# Designing a minibinder against a Lar family protein

The target is a Lar family restriction alleviation protein from Actinoplanes, or possibly one domain of it.

Target sequence: MGSKRGMFLSALARSIEGGAAPCPMCGKGNLRLRYVADPMSRVGYLDAWCDNCFKGVHVSRASVPDGMRFTPFGDCGEGDVPNCTTVN

Starting design, a 76-residue minibinder: QVLFDAPDAAAESGSMILEIEFTNSNGNRYVIEIYREDGGYRFYAYDDNGEEYAESEETLEEAMDAAIELMDRLAQ

In silico complex, binder last:
Amino acid sequence: MGSKRGMFLSALARSIEGGAAPCPMCGKGNLRLRYVADPMSRVGYLDAWCDNCFKGVHVSRASVPDGMRFTPFGDCGEGDVPNCTTVN
Amino acid sequence: QVLFDAPDAAAESGSMILEIEFTNSNGNRYVIEIYREDGGYRFYAYDDNGEEYAESEETLEEAMDAAIELMDRLAQ
Repeated sequence: MGSKRGMFLSALARSIEGGAAPCPMCGKGNLRLRYVADPMSRVGYLDAWCDNCFKGVHVSRASVPDGMRFTPFGDCGEGDVPNCTTVN
Repeated sequence: QVLFDAPDAAAESGSMILEIEFTNSNGNRYVIEIYREDGGYRFYAYDDNGEEYAESEETLEEAMDAAIELMDRLAQ
């Protein structure tokens, strides 16, 4: 089993594909995903966090999957992302 | 403020899925890029010497896991 960061990234990949993504750190929460992207290119960033322990990872560049909702850059939704502890 | 359910027309931005940056405990920087391709996903991983590693997998989770395992080996 890899690093804490690796465990989070594996769970993130499973979540993007629609699979169950319980938090690998606490086991009590689930990963939440938020894409923030440019509407024309659908490229931006992705935040993933556990809704119980608030550990998470930041993906600096990601493409929004077809049909997935996202927040456009510049949207006031910046307050929707909780204060999270980054998993290194 | 505008929320998009984006149409398929945005596909010209390429097949990139994720780009992930790491700095390990030794201070070495790694980059993983994952791309969609026919029948699966391909990752590229770059170590701090600029060496490139690449492999294709059937699922995104498998591609991510393979890339992470590679970075764990390179960190040793």

All structures and effects described here are computed predictions, and real binding may differ.

## The first strand and the second helix

What happens on changing binder leucine 18 to valine, where the first strand rests against the target's Ile16? Predicted affinity is about the same, and the starting design remains the incumbent. Val18 touches the target's Val59 instead, apparently trading one hydrophobic contact for another.

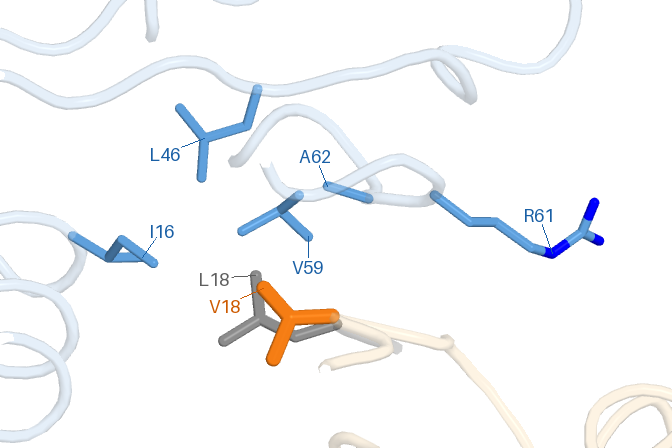
Leucine 18 to valine near target Ile16 and Val59, with the old side chain gray, the new one orange and target residues blue. Throughout, dashed lines are the polar contacts of just the one model drawn; the text goes by what most predictions agree on, which may be fewer bonds.

How about aspartate 65 to threonine, on the binder's second helix? The aspartate hydrogen-bonds to the target's Ser10. The substitution leaves predicted affinity essentially unchanged and is not kept. Threonine makes the same bond, suggesting that the negative charge is dispensable.

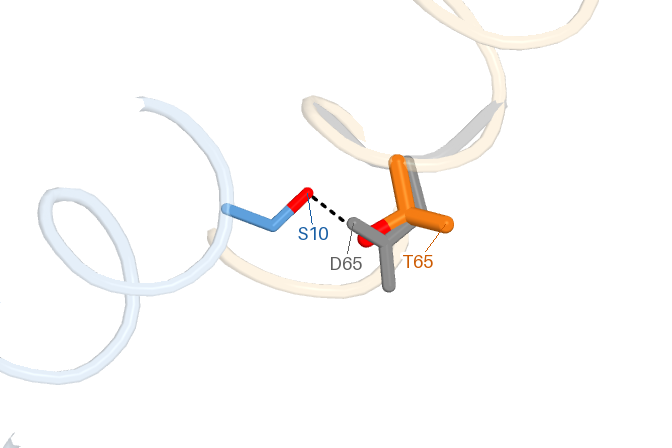
Aspartate 65 to threonine, beside target Ser10.

What if the binder takes both isoleucine 20 to valine and leucine 60 to arginine? Ile20 contacts the target's Leu9 and Val59, while Leu60 lies against its Ala13, Ile16 and Glu17. Predicted affinity is far lower, and the variant cannot be placed reliably on the target. Forcing a long, charged side chain onto a largely hydrophobic patch is a plausible cause, though this pair cannot separate the two substitutions.

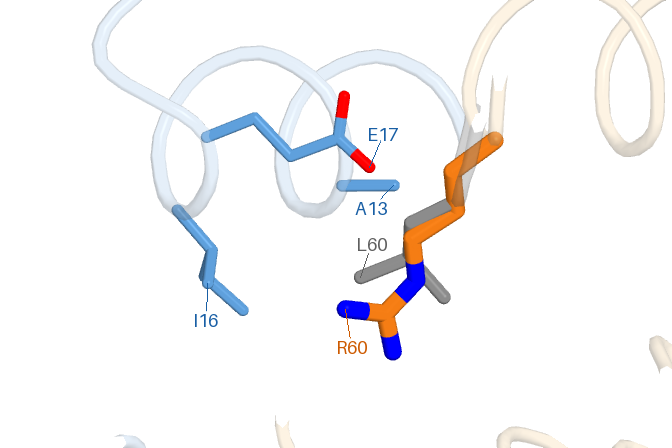
Leucine 60 to arginine, with target Ala13, Ile16 and Glu17.

## Around the rim and along the strand pairing

Does changing alanine 6 to phenylalanine matter, in a binder loop with no stable hold on the target? There is no real shift in predicted affinity. The aromatic ring finds no lasting partner either, and the incumbent stays.

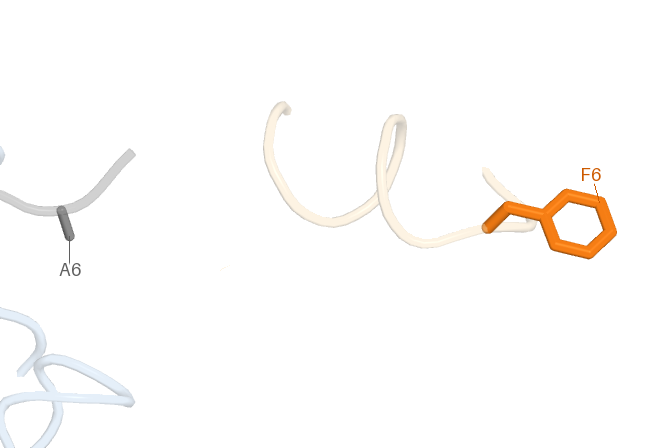
Alanine 6 to phenylalanine, with the old binder overlaid on the new pose and no target residue near enough to draw.

What comes of aspartate 72 to asparagine, where the binder's second helix just grazes the target's Ser3? Predicted affinity holds level, so the variant is set aside. Asn72 brushes the target's Met1, which binder Phe22 and Ile68 now also contact. Contacts with a chain end, which is often mobile, may be worth little.

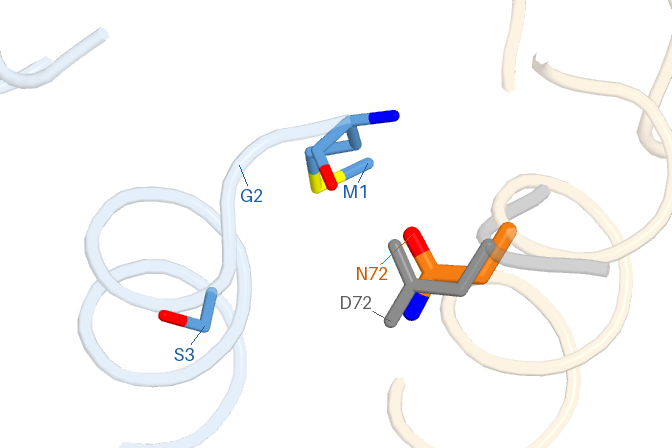
Aspartate 72 to asparagine, near target Met1, Gly2 and Ser3.

What about methionine 16 to alanine together with glutamate 19 to serine? Binder Met16 leans on the target's Arg61 and Ala62, and Glu19 forms a salt bridge with that arginine. The variant matches the incumbent in predicted affinity without replacing it. The methionine's packing and the salt bridge are gone, but both positions keep their backbone hydrogen bonds, to target Ser63 and Arg61 respectively. The main chain probably does much of the work here.

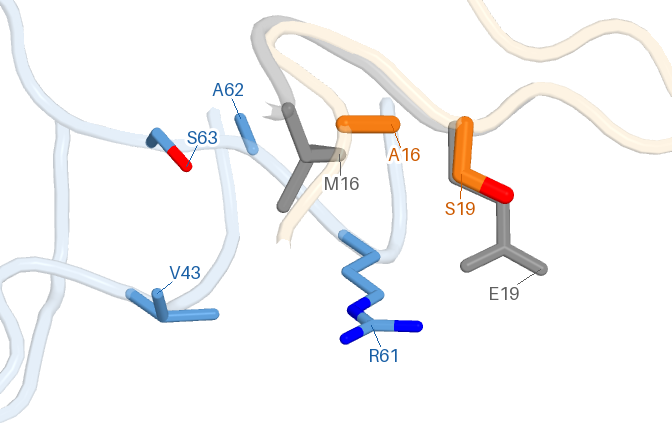
Methionine 16 to alanine and glutamate 19 to serine, with target Val43, Arg61, Ala62 and Ser63.

How does the binder's strand respond to isoleucine 17 to histidine plus threonine 23 to glutamate? Ile17 pairs through its backbone with the target's Ser63, and Thr23 has no consistent partner. Predicted affinity is lower. His17 keeps the pairing and Glu23 skims the target's Arg5, while binder Met16 loses contact with target Arg61. Both substitutions remove a beta-branched residue, the kind that favors strands, so the strand may be less stable.

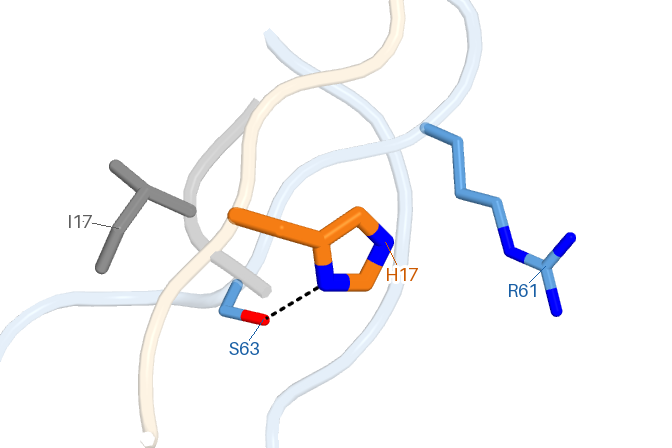
Isoleucine 17 to histidine, beside target Arg61 and Ser63.

Does proline 7 to glutamate register, at a spot in the binder's first helix that makes no regular target contact? Predicted affinity hardly moves, and the proline stays. The glutamate also fails to engage the target.

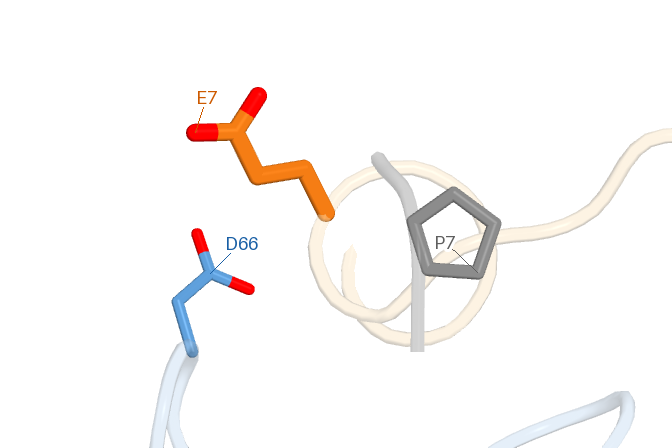
Proline 7 to glutamate near target Asp66, with the old binder overlaid on the new pose.

## Where helix meets helix

What follows from glutamate 61 to asparagine? This binder glutamate lies along the target's Arg14 and forms a salt bridge with it. Predicted affinity comes out about even, leaving the incumbent in place. The shorter Asn61 gives up Arg14 and hydrogen-bonds to both the side chain and backbone of the target's Ser10, which seems a fair exchange.

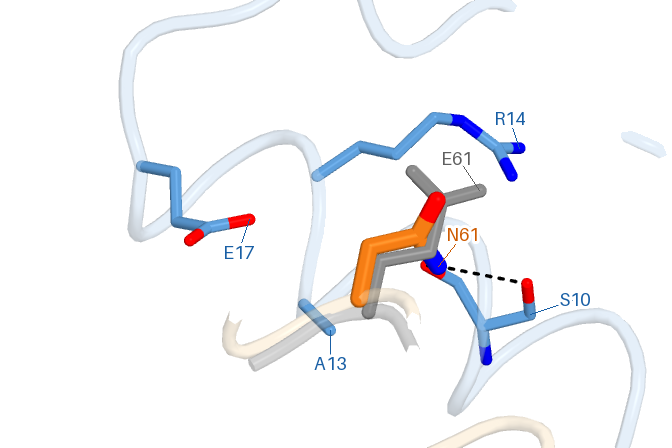
Glutamate 61 to asparagine, among target Ser10, Ala13, Arg14 and Glu17.

And if glutamate 19 to aspartate comes with glutamate 61 to methionine? These binder glutamates form salt bridges with target Arg61 and Arg14, respectively. The pair has lower predicted affinity. Asp19 keeps its bridge, while Met61 nestles against the target's Ala13 and Arg14 with no polar side-chain bond. That loss may matter, but so may aspartate's poor fit in strands.

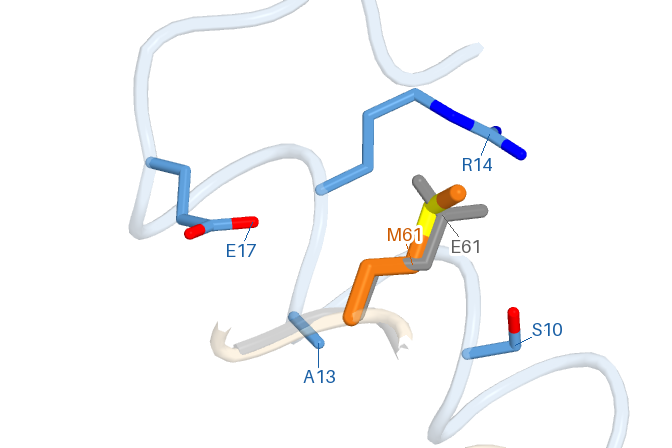
Glutamate 61 to methionine, among target Ser10, Ala13, Arg14 and Glu17.

What does aspartate 65 to serine do at the binder's hydrogen bond to target Ser10? Predicted affinity is much as before, and the substitution is not adopted. Serine maintains the bond, as threonine does, so a small hydroxyl appears sufficient.

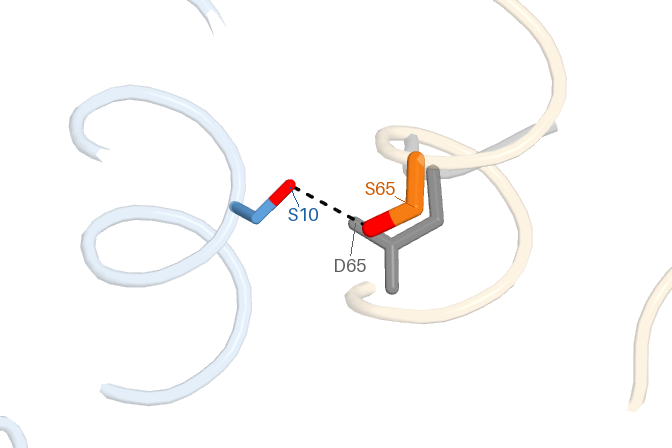
Aspartate 65 to serine, beside target Ser10.

How does glutamate 61 to glutamine fare alongside methionine 71 to valine? Binder Glu61 has its salt bridge to target Arg14, whereas Met71 makes no persistent target contact. Predicted affinity is higher, and this variant becomes the incumbent, carrying both substitutions forward. Gln61 hydrogen-bonds to the target's Ser10 while still lying against Arg14, a combination neither glutamate nor asparagine achieves. That could explain the gain, although Val71, which also stays off the target, might contribute through the binder's fold.

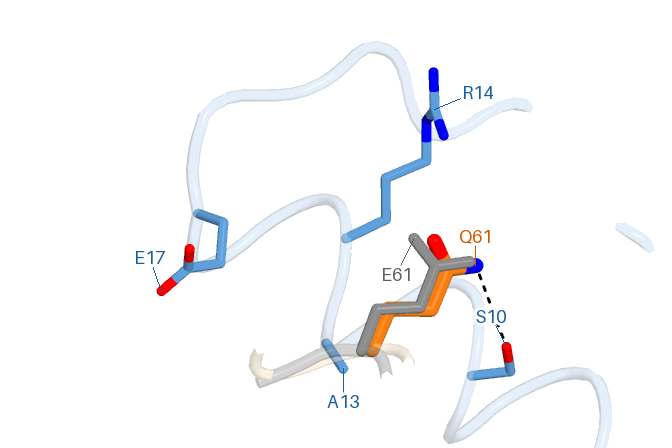
Glutamate 61 to glutamine, among target Ser10, Ala13, Arg14 and Glu17.

What is the effect of methionine 16 to threonine with leucine 60 to tyrosine? Binder Met16 contacts the target's Arg61 and Ala62, and Leu60 covers its Ala13, Ile16 and Glu17. Predicted affinity is much lower. Thr16 retains only the backbone bond to target Ser63, and Tyr60 no longer touches Ala13. Since alanine loses the same packing at position 16 without evident cost, the bulky tyrosine is the likelier cause.

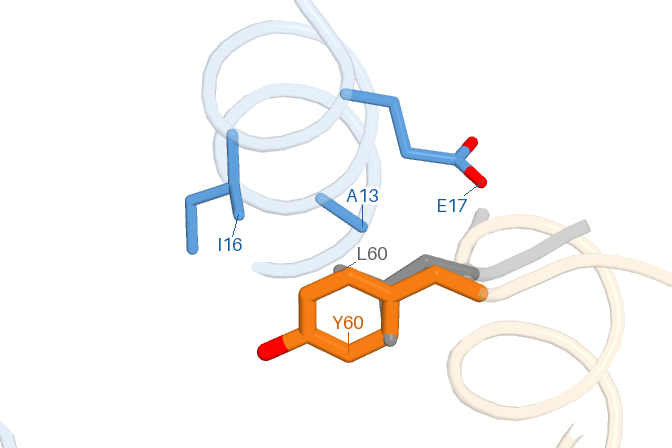
Leucine 60 to tyrosine, with target Ala13, Ile16 and Glu17.

## The strand and its neighbors on the target

What about isoleucine 20 to valine, this time with aspartate 65 to glutamine? Binder Ile20 sits against target Leu9 and Val59, and Asp65 bonds to Ser10. With predicted affinity little different, the incumbent stands. Both new residues preserve those contacts. Valine's acceptability here points to arginine at binder position 60 as the source of the earlier large drop.

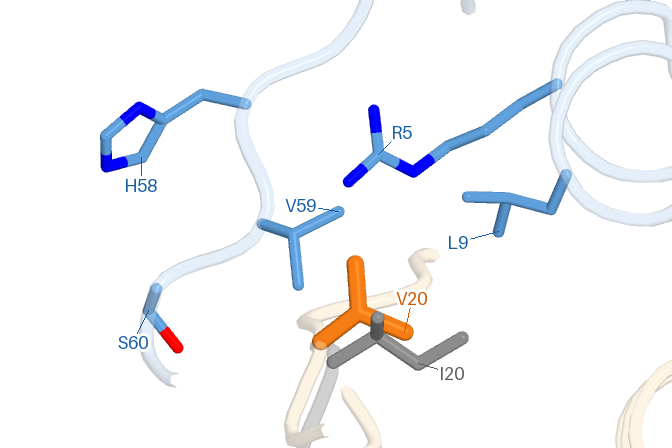
Isoleucine 20 to valine, with target Arg5, Leu9 and Val59.

Where does glutamate 19 to arginine lead when paired with aspartate 65 to serine? The binder's glutamate has a salt bridge to target Arg61, and its aspartate a hydrogen bond to Ser10. The result is lower predicted affinity. Arg19 keeps the backbone pairing but puts one positive charge beside another. Ser65 now only grazes target Ser10, and binder Gln61 and Glu21 lose their bonds to target Ser10 and Arg5. Serine alone is tolerated in the starting design, so charge repulsion is the stronger suspect.

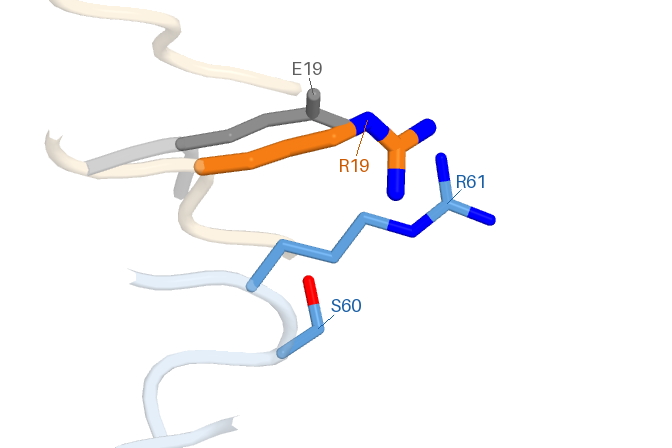
Glutamate 19 to arginine, next to target Ser60 and Arg61.

How do glutamate 19 to aspartate and glutamine 61 to arginine work together? Binder Glu19 bridges to the target's Arg61, while Gln61 touches its Ser10 and Arg14. Predicted affinity falls below the incumbent's. Asp19 loses the salt bridge this time, and the binder's new arginine loses the Ser10 bond while lying against the like-charged Arg14. Either could be responsible, as both variants containing Asp19 also alter binder position 61.

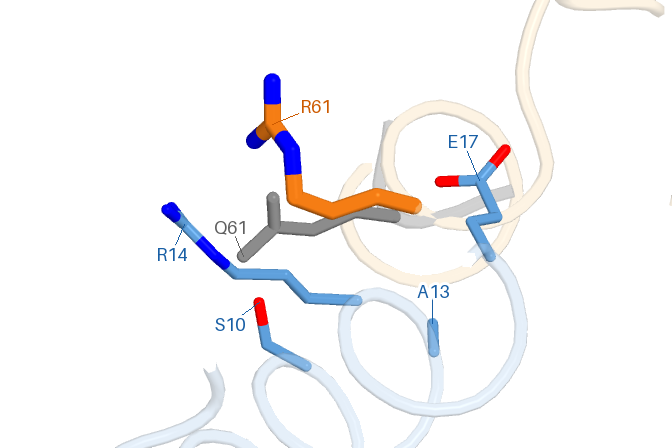
Glutamine 61 to arginine, among target Ser10, Ala13, Arg14 and Glu17.

What changes with valine 2 to alanine and glutamate 21 to tyrosine? Binder Val2 has no settled target contact, and Glu21 bonds through its backbone to target Arg5. Predicted affinity stays roughly where it is, and neither substitution is retained. Ala2 remains uninvolved, and Tyr21 keeps the backbone bond, which presumably depends little on the side chain.

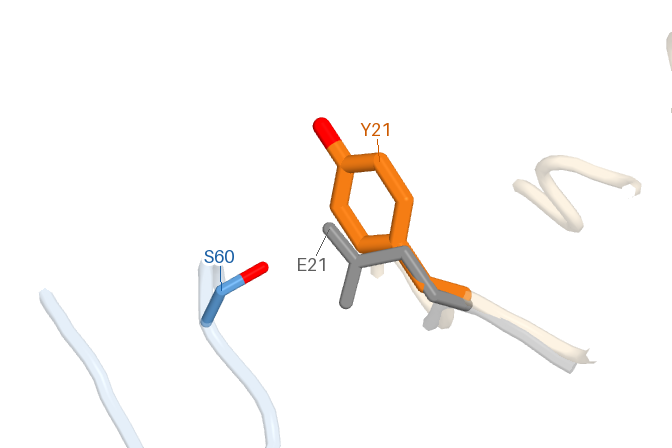
Glutamate 21 to tyrosine, near target Ser60.

What does phenylalanine 22 to tyrosine do, where the binder's ring presses on target Arg5 and Leu9? This variant has higher predicted affinity and takes over as the incumbent. Tyr22 stays against Arg5, gives up Leu9 and gains a hydrogen bond to the target's Ser3. With only a hydroxyl added, that bond is the likely reason.

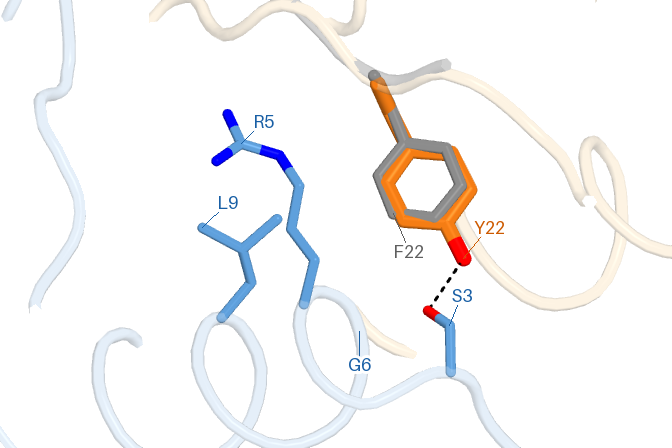
Phenylalanine 22 to tyrosine, with target Ser3, Arg5, Gly6 and Leu9.

## What this target wants from a binder

The best design carries phenylalanine 22 to tyrosine, glutamate 61 to glutamine and methionine 71 to valine. Its interface is modelled with confidence, and its predicted affinity is far higher than the starting design's.

Final design: QVLFDAPDAAAESGSMILEIEYTNSNGNRYVIEIYREDGGYRFYAYDDNGEEYAESEETLQEAMDAAIELVDRLAQ

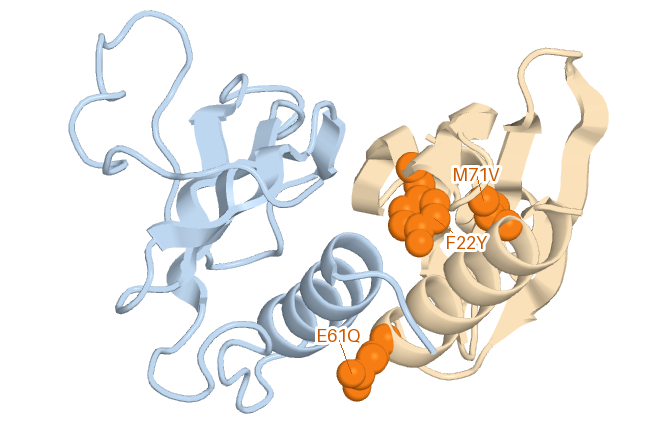
The final complex, with the target pale blue, the binder pale orange and the side chains that differ from the start as orange spheres.

The predictions favor a binder strand that pairs through the backbone of positions 17 and 19 with target Ser63 and Arg61. Glutamate suits position 19, although serine is tolerated. At position 22, tyrosine offers both a ring for the target's Arg5 and a hydroxyl for its Ser3.

They also favor aliphatic packing against the target's helix. Binder Leu60 fits the patch around target Ala13 and Ile16, while isoleucine or valine at position 20 meets Leu9 and Val59. Binder Met64 and Ile68 add to this surface but are never varied. Beside it, the target's Ser10 takes polar partners: glutamine at binder position 61, whose gain comes together with Val71, and aspartate, threonine, serine or glutamine at 65.

The substitutions to avoid are only ever seen in pairs, so the blame is inferred. The predictions weigh most heavily against arginine or tyrosine at binder position 60. They also discourage arginine at 19 or 61, where it faces a target arginine, and cast doubt on Asp19, Met61 and the combination of His17 with Glu23.